# Fitting a minibinder to MepB

The binder covers a patch of the bacterial protein MepB where strands and loops meet the edge of a helix. Lysines and arginines line this surface, alongside aromatic, aliphatic and acidic side chains. The binder has 74 residues in four helices.

Target sequence: MLETLETVKNVQSNMYAKYGLKIENFFPEEESSEYHAHTFTLKNKNGLFRIAKKTPAKTGWFVTIWKRGADNIIVPYDRTDAIDFVVIAVSDNKNVGEFIFPKTILLKKNIFSENAKEGKRAIRVYTPWDKTTSAQAAKTQKWQSQFFVDLGSSNSESTLAIKNLYSM

Starting binder: QPTPEELEEIIDNVESIVKDPEFQRAMEDEGLKVDFNDGTPITAEEYDALIEVGRQFMNPDELAVFAEAMRKRL

In silico complex, binder last:
């Protein structure tokens, strides 16, 4: 049985190769290893990679997205960080997919800090496969779905979405 | 001030944060053994330590939700 990271990376790499895309400089971070935290580059752009964890008691997935600041204090990422995308993969027994979040949406949703408004060190994500039951979760799922790619699909729409999301 | 929908999102996120292994490890490093699923009272010293751990992992809106929940256990 392949490890979760290996499974995700195999499916992701196969899909990306169809469009001449390759994630490079894929290096583990020192922390958040439970989310398989890595940094990477793609076409001269910088990214963060995570695999979210399913939360058994509540619909959806949880993931940390933070860095170490001054005095080794955990802080959110911010507008000045040289991070263009955050990629959050989700994998279960039947499905593999990922969110490709450009910095612009991360700022708009206050996940990254901007000015005086401090961002978040962790978030929840909701895939299109999740059955959300609250109004808040459904609204979050709706905007997040615009950035989601089903990596297990042979559908050409998923393929075009990858190129479009990395062009944002 | 958060809207009601924003507050619901914040509460859900705080509940996930306190169950995360990184948060649990930080509590253990401070000698804290707080079960968030029961209502066991905590001391003022435990409260202060919990808030300092929370500050490491939570933004101000999240921390306010966490602090209110912990204050009720004093």
């Amino acid at each position: 049985m392949l490890e979760t990271l290996e499974t995700v990376k195999n499916v992701q790499s196969n899909m990306y190769a169809k469009y001449g895309l390759k994630i490079e400089n894929f290096f583990p971070e020192e922390e958040s290893s439970e989310y398989h935290a890595h940094t990477f580059t793609l076409k001269n752009k910088n990214g963060l990679f995570r695999i979210a964890k399913k939360t058994p008691a509540k619909t959806g997935w949880f993931v940390t997205i933070w860095k170490r600041g001054a005095d080794n204090i955990i802080v959110p990422y911010d507008r000045t960080d040289a991070i263009d995308f955050v990629v959050i993969a989700v994998s279960d027994n039947k499905n593999v997919g990922e969110f490709i979040f450009p910095k612009t949406i991360l700022l708009k949703k206050n996940i990254f800090s901007e000015n005086a408004k401090e961002g978040k060190r962790a978030i929840r994500v909701y895939t299109p496969w999740d059955k959300t039951t609250s109004a808040q979760a459904a609204k979050t799922q709706k905007w997040q779905s615009q950035f989601f790619v089903d990596l297990g699909s042979s559908n050409s729409e998923s393929t075009l979405a990858i190129k479009n999301l990395y062009s944002m | 001030q958060p809207t009601p929908e924003e507050l619901e999102e914040i509460i859900d996120n705080v509940e996930s944060i306190v169950k995360d292994p990184e948060f649990q490890r930080a509590m253990e490093d401070e000698g804290l053994k707080v079960d968030f699923n029961d209502g066991t009272p905590i001391t003022a010293e435990e409260y202060d330590a919990l808030i300092e751990v929370g500050r490491q992992f939570m933004n101000p809106d999240e921390l306010a939700v966490f602090a209110e929940a912990m204050r009720k256990r004093l």

All structures and outcomes here are computed, and none has been checked by experiment. Each variant is built on, and compared with, the best design so far. Residues belong to the binder unless marked as the target's.

## S16K, P21L, E62M

Q: S16 hydrogen-bonds to target R124 and lies against target F62, P21 rests on target E34, and E62 grazes target K120. What would you expect from S16K, P21L and E62M?

A: Expect much weaker binding. No reliable complex is predicted. Lysine may be repelled by target R124, though any of the swaps could be responsible.

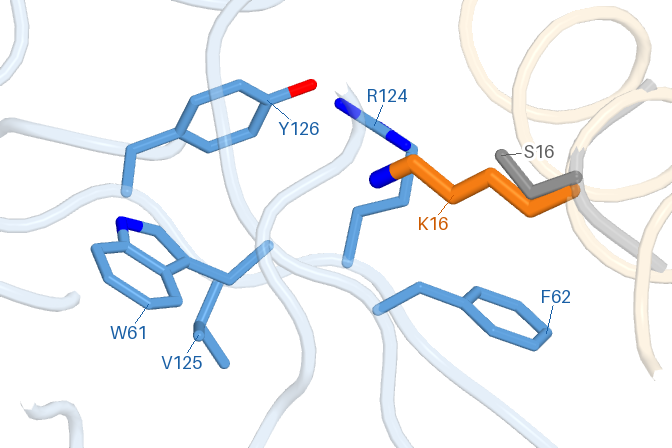
S16K, overlaid on the earlier pose near target F62 and R124, with the old side chain gray, the new one orange and target residues blue. Dashes in these pictures mark polar contacts in a single prediction; some don't hold up in repeat predictions, and the text doesn't count them.

## S16D, K19N, E28K

Q: S16 meets target F62 and R124, while K19 and E28 make no lasting contact. How would you characterise binding after S16D, K19N and E28K?

A: Essentially unchanged, by prediction, so the starting design stays. D16 forms salt bridges with target K58 and R124, but I17 loses target F62. Gains and losses may cancel.

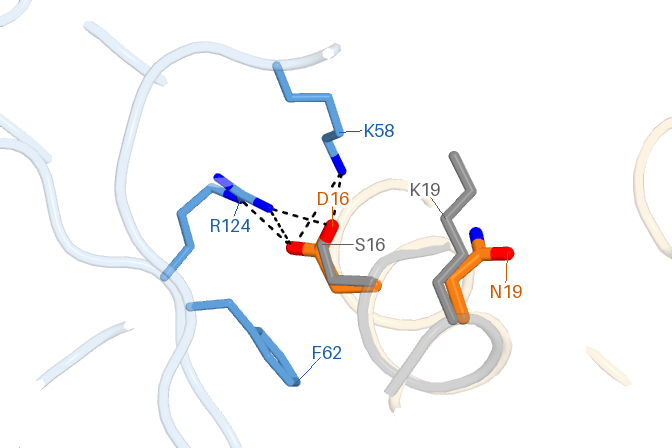
S16D and K19N, with target K58, F62 and R124.

## E15F, I17F, P21V

Q: E15 pairs with target K58, I17 touches target F62, and P21 touches target E34. What happens to binding with E15F, I17F and P21V?

A: Predicted binding gets much weaker. F17 adds contact with target R121 and A122, and V21 keeps target E34. However, F15 loses the salt bridge and D20 sits close to the like-charged target E34, so poorer electrostatics may outweigh the added packing.

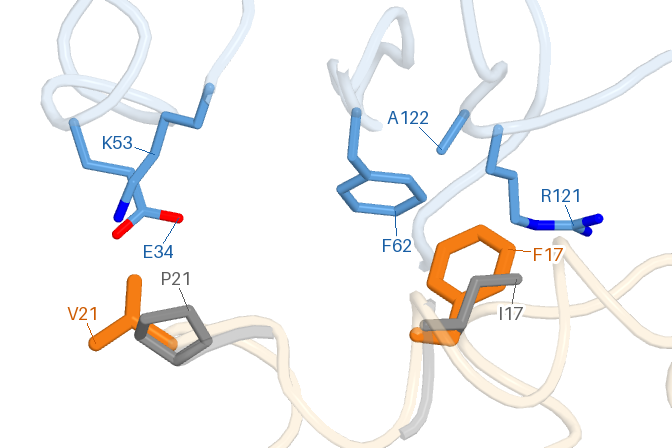
I17F and P21V, with target E34, F62, R121 and A122.

## E8F, P21L, R55K

Q: E8 hydrogen-bonds to target S134 and lies against target Q136, P21 meets target E34, and R55 brushes target R121. Which way does binding move with E8F, P21L and R55K?

A: Sharply downward in the prediction, with no convincing placement. Phenylalanine cannot supply glutamate's hydrogen bond, and replacing proline may disturb the start of helix 2.

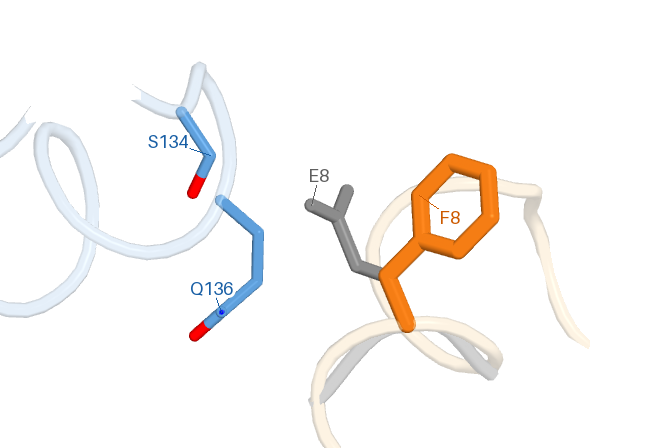
E8F, overlaid on the earlier pose beside target S134 and Q136.

## E15Q, F57E, N59R

Q: E15 pairs with target K58, and F57 leans on target I74. N59 touches target E118 and hydrogen-bonds to the backbone of target G119. Should E15Q, F57E and N59R go into affinity maturation?

A: No; they seem to undermine predicted binding severely, leaving no dependable pose. Plausible costs include neutralising E15 and putting a charge against the target's hydrophobic I74.

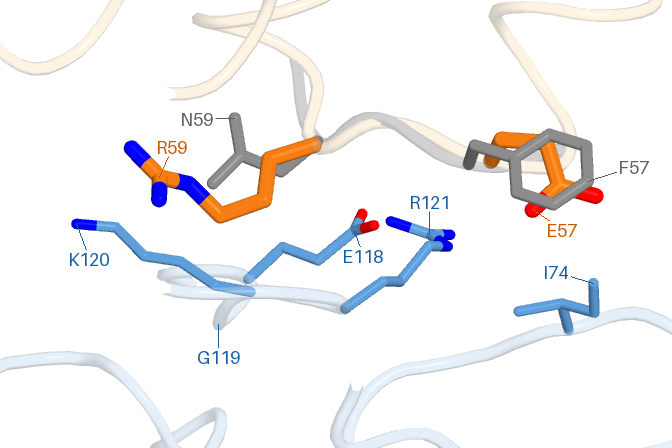
N59R and F57E, overlaid on the earlier pose near target I74, E118 and G119.

## D12W, I17V, R25K

Q: D12 pairs with target K58 and hydrogen-bonds to target Q136, I17 touches target F62, and R25 pairs with target E34. Would you expect D12W, I17V and R25K to destabilise the complex?

A: Yes, the predicted complex is greatly destabilised and its pose uncertain. The likeliest suspect is bulky tryptophan replacing a small acid among polar partners.

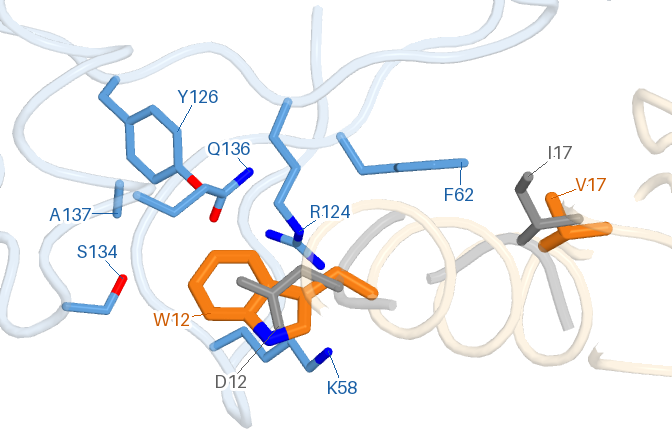
D12W and I17V, with target K58, F62 and Q136.

## E9D, D12Q, R55K

Q: E9 pairs with target K120, D12 pairs with target K58, and both touch target Q136. R55 skims target R121. What would you expect from E9D, D12Q and R55K?

A: Expect far weaker binding, without a trustworthy pose. Shortening one acid and neutralising another may loosen helix 1 from the target's lysines.

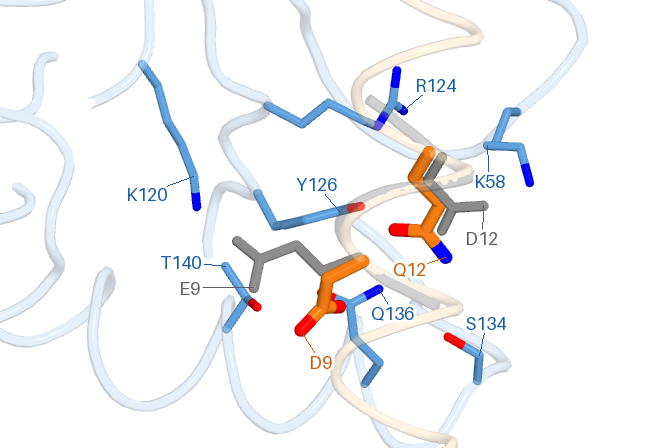
D12Q and E9D, overlaid on the earlier pose near target K58, K120 and Q136.

## E5D, E9D, F57W

Q: E5 and E9 form salt bridges with target K139 and K120, respectively, and F57 contacts target I74. How would you characterise binding after E5D, E9D and F57W?

A: Badly impaired, by prediction, with no settled pose. D9 may fall short of its partner, or tryptophan may be too large beside target I74.

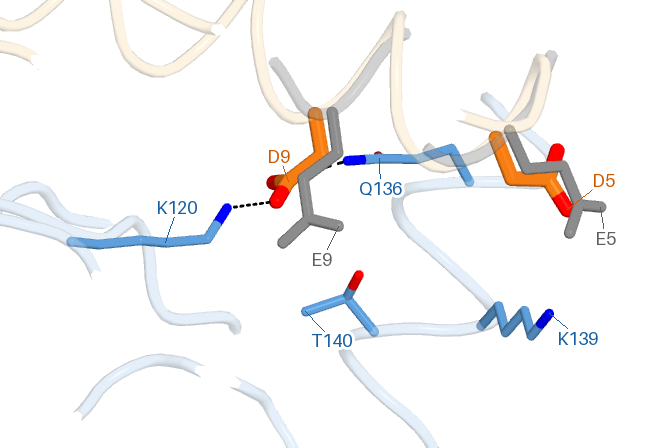
E9D and E5D, with target K120, Q136 and K139.

## E5D, S16D, E22D

Q: E5 pairs with target K139, S16 meets target F62 and R124, and E22 grazes target S32. What happens with E5D, S16D and E22D?

A: Predicted binding improves, and all three swaps carry forward. D5 keeps its salt bridge, D22 stays peripheral, and D16 pairs with target K58 and R124. An acid plausibly suits that basic spot, but S16D brought no net gain with different companions, so it cannot take sole credit.

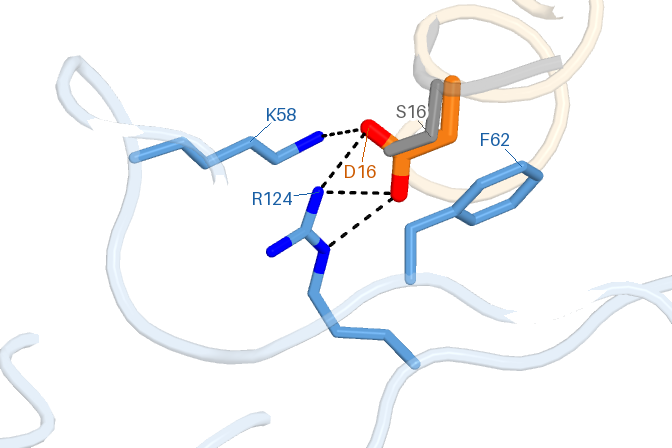
S16D, with target K58, F62 and R124.

## D5E, K19N, D22E

Q: D5 pairs with target K139, K19 has no steady partner, and D22 brushes target S32 and W66. Which way does binding move with D5E, K19N and D22E?

A: Downward, in the prediction. E5 still pairs with target K139, but E8 loses its hydrogen bond to target S134, and D20 nears target E34. This hints that the shorter acid helps at position 5 or 22, although K19N clouds the comparison.

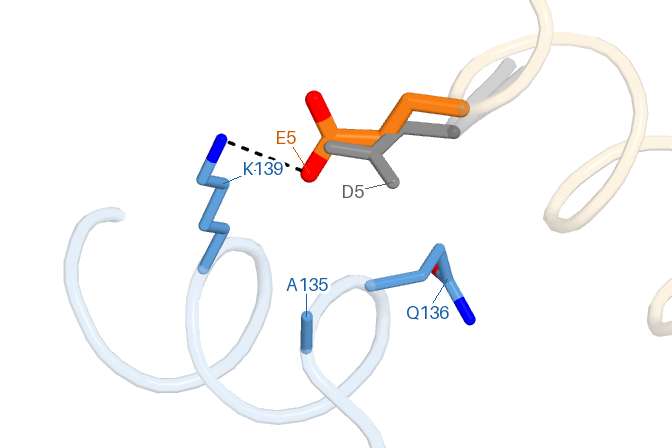
D5E, with target A135, Q136 and K139.

## D20W, D22Y, N59R

Q: D20 hydrogen-bonds to target Y35 and touches target F62, D22 skims target S32 and W66, and N59 meets target E118 and G119. Should D20W, D22Y and N59R go into affinity maturation?

A: No; predicted binding suffers heavily, and no credible pose emerges. The aromatics may crowd the interface, and arginine may be unwelcome near target K120 and R121.

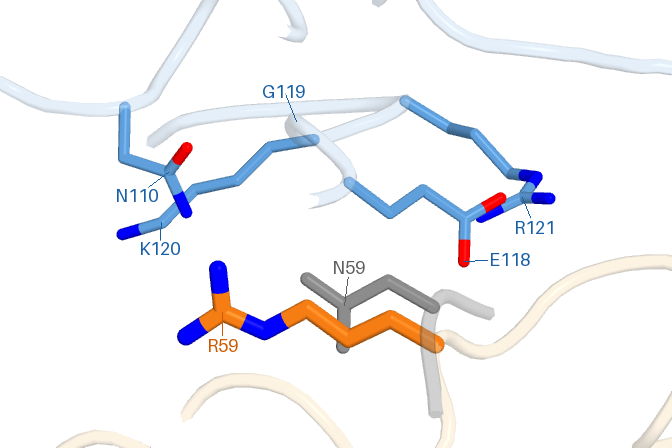
N59R, with target E118, G119, K120 and R121.

## I11T, K19Q, A26M

Q: None of I11, K19 and A26 touches the target steadily. Would you expect I11T, K19Q and A26M to destabilise the complex?

A: No, the complex is predicted to be stabilised, and this becomes the best design so far. T11 and Q19 have no steady partners, and M26 just reaches target I74. Q56 gains a hydrogen bond to the backbone of target I74, while D12 loses its salt bridge to target K58. These contacts do not clearly explain the gain.

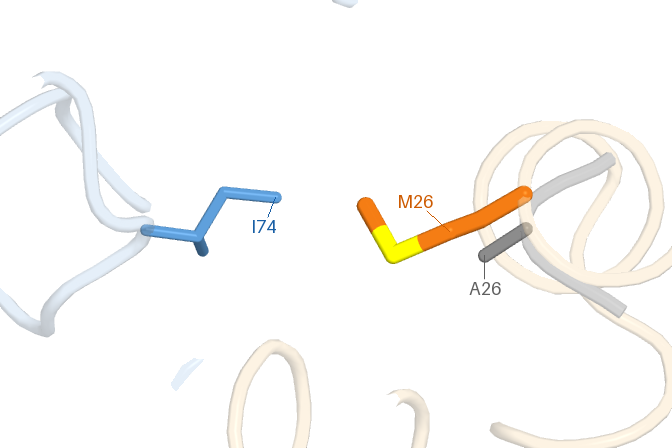
A26M, with target I74.

## D5E, E15G, D16N

Q: D5 now rests on target Q136. E15 pairs with target K58, and D16 with target K58 and R124. What would you expect from D5E, E15G and D16N?

A: Expect weaker binding. E5 pairs with target K139, but G15 loses contact and N16 trades its salt bridges for a hydrogen bond to target R124. D12 picks up both basic partners, apparently without making up for the lost charge.

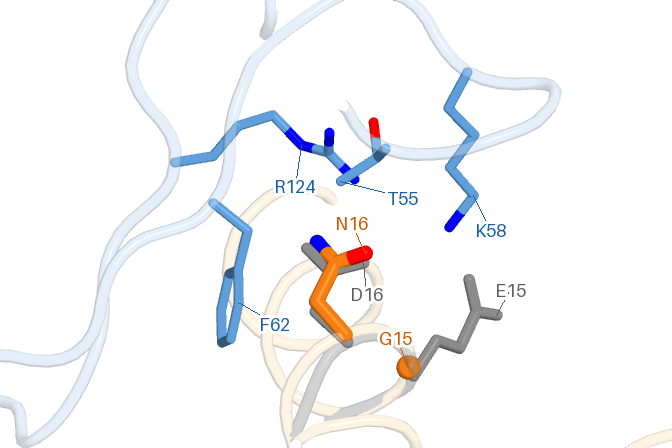
D16N and E15G, with target K58, F62 and R124.

## N13L, F57Y, P60I

Q: N13 hydrogen-bonds to the backbone of target A122, F57 touches target I74, and P60 touches target E118. How would you characterise binding after N13L, F57Y and P60I?

A: About the same, by prediction, so these swaps are not kept. L13 nestles against target F62, A122 and I123, Y57 retains target I74, and I60 only grazes target E118. Hydrophobic packing may offset the lost hydrogen bonds from N13 and Q56.

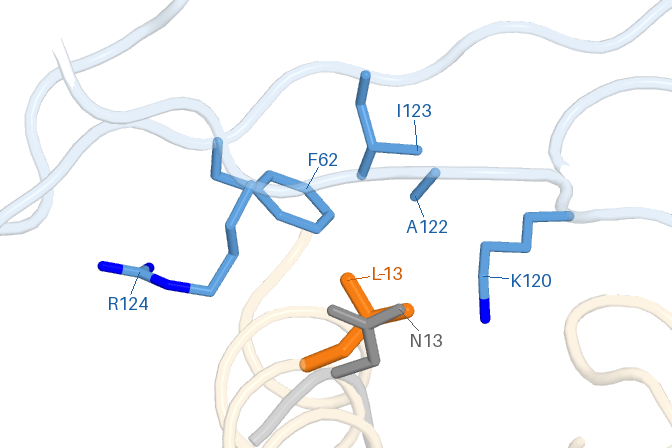
N13L, with target F62, A122 and I123.

## E15H, P21A, N59Y

Q: E15 pairs with target K58, P21 rests on target E34, and N59 meets target E118 and G119. What happens with E15H, P21A and N59Y?

A: Predicted binding gets much weaker, and the binder shifts. H15 has no steady partner, A21's backbone hydrogen-bonds to target E34, and Y59 moves onto target K120. D5 and E8 lose their contacts, suggesting that the disruption spreads along helix 1.

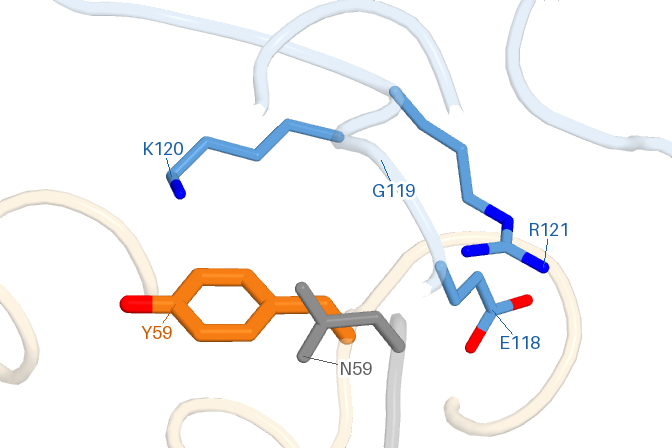
N59Y, with target E118, G119, K120 and R121.

## What MepB wants from a binder

The best design overall carries E5D, I11T, S16D, K19Q, E22D and A26M. Its modelled interface is confident, and its predicted binding is far better than the starting design's.

Final binder: QPTPDELEEITDNVEDIVQDPDFQRMMEDEGLKVDFNDGTPITAEEYDALIEVGRQFMNPDELAVFAEAMRKRL

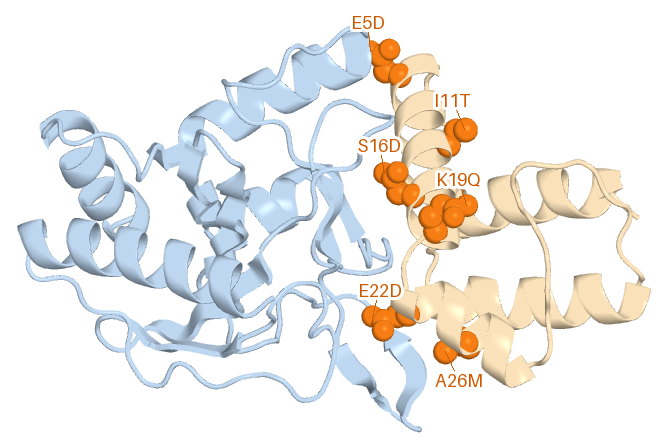
The final complex, with the target pale blue, the binder pale orange and side chains that differ from the start as orange spheres.

The predictions favor an acidic helix 1: E9 facing target K120, D12 and E15 near target K58, and D16 between target K58 and R124. E8 and D20 supply hydrogen bonds to target S134 and Y35. Aspartate has a tentative edge at position 5 or 22.

They also favor P21 against target E34, phenylalanine or tyrosine at 57 against target I74, and a compact N59 beside the backbone of target G119. The backbones of Q56 and M58 hold target R121. Position 13 appears to accept either asparagine or leucine.

Avoid removing the acids at 12 and 15, shortening E9, putting lysine at 16, replacing P21, or adding large side chains at 8, 20 and 59. Each such change accompanies weaker predicted binding, though always alongside other swaps, so its individual cost remains an inference.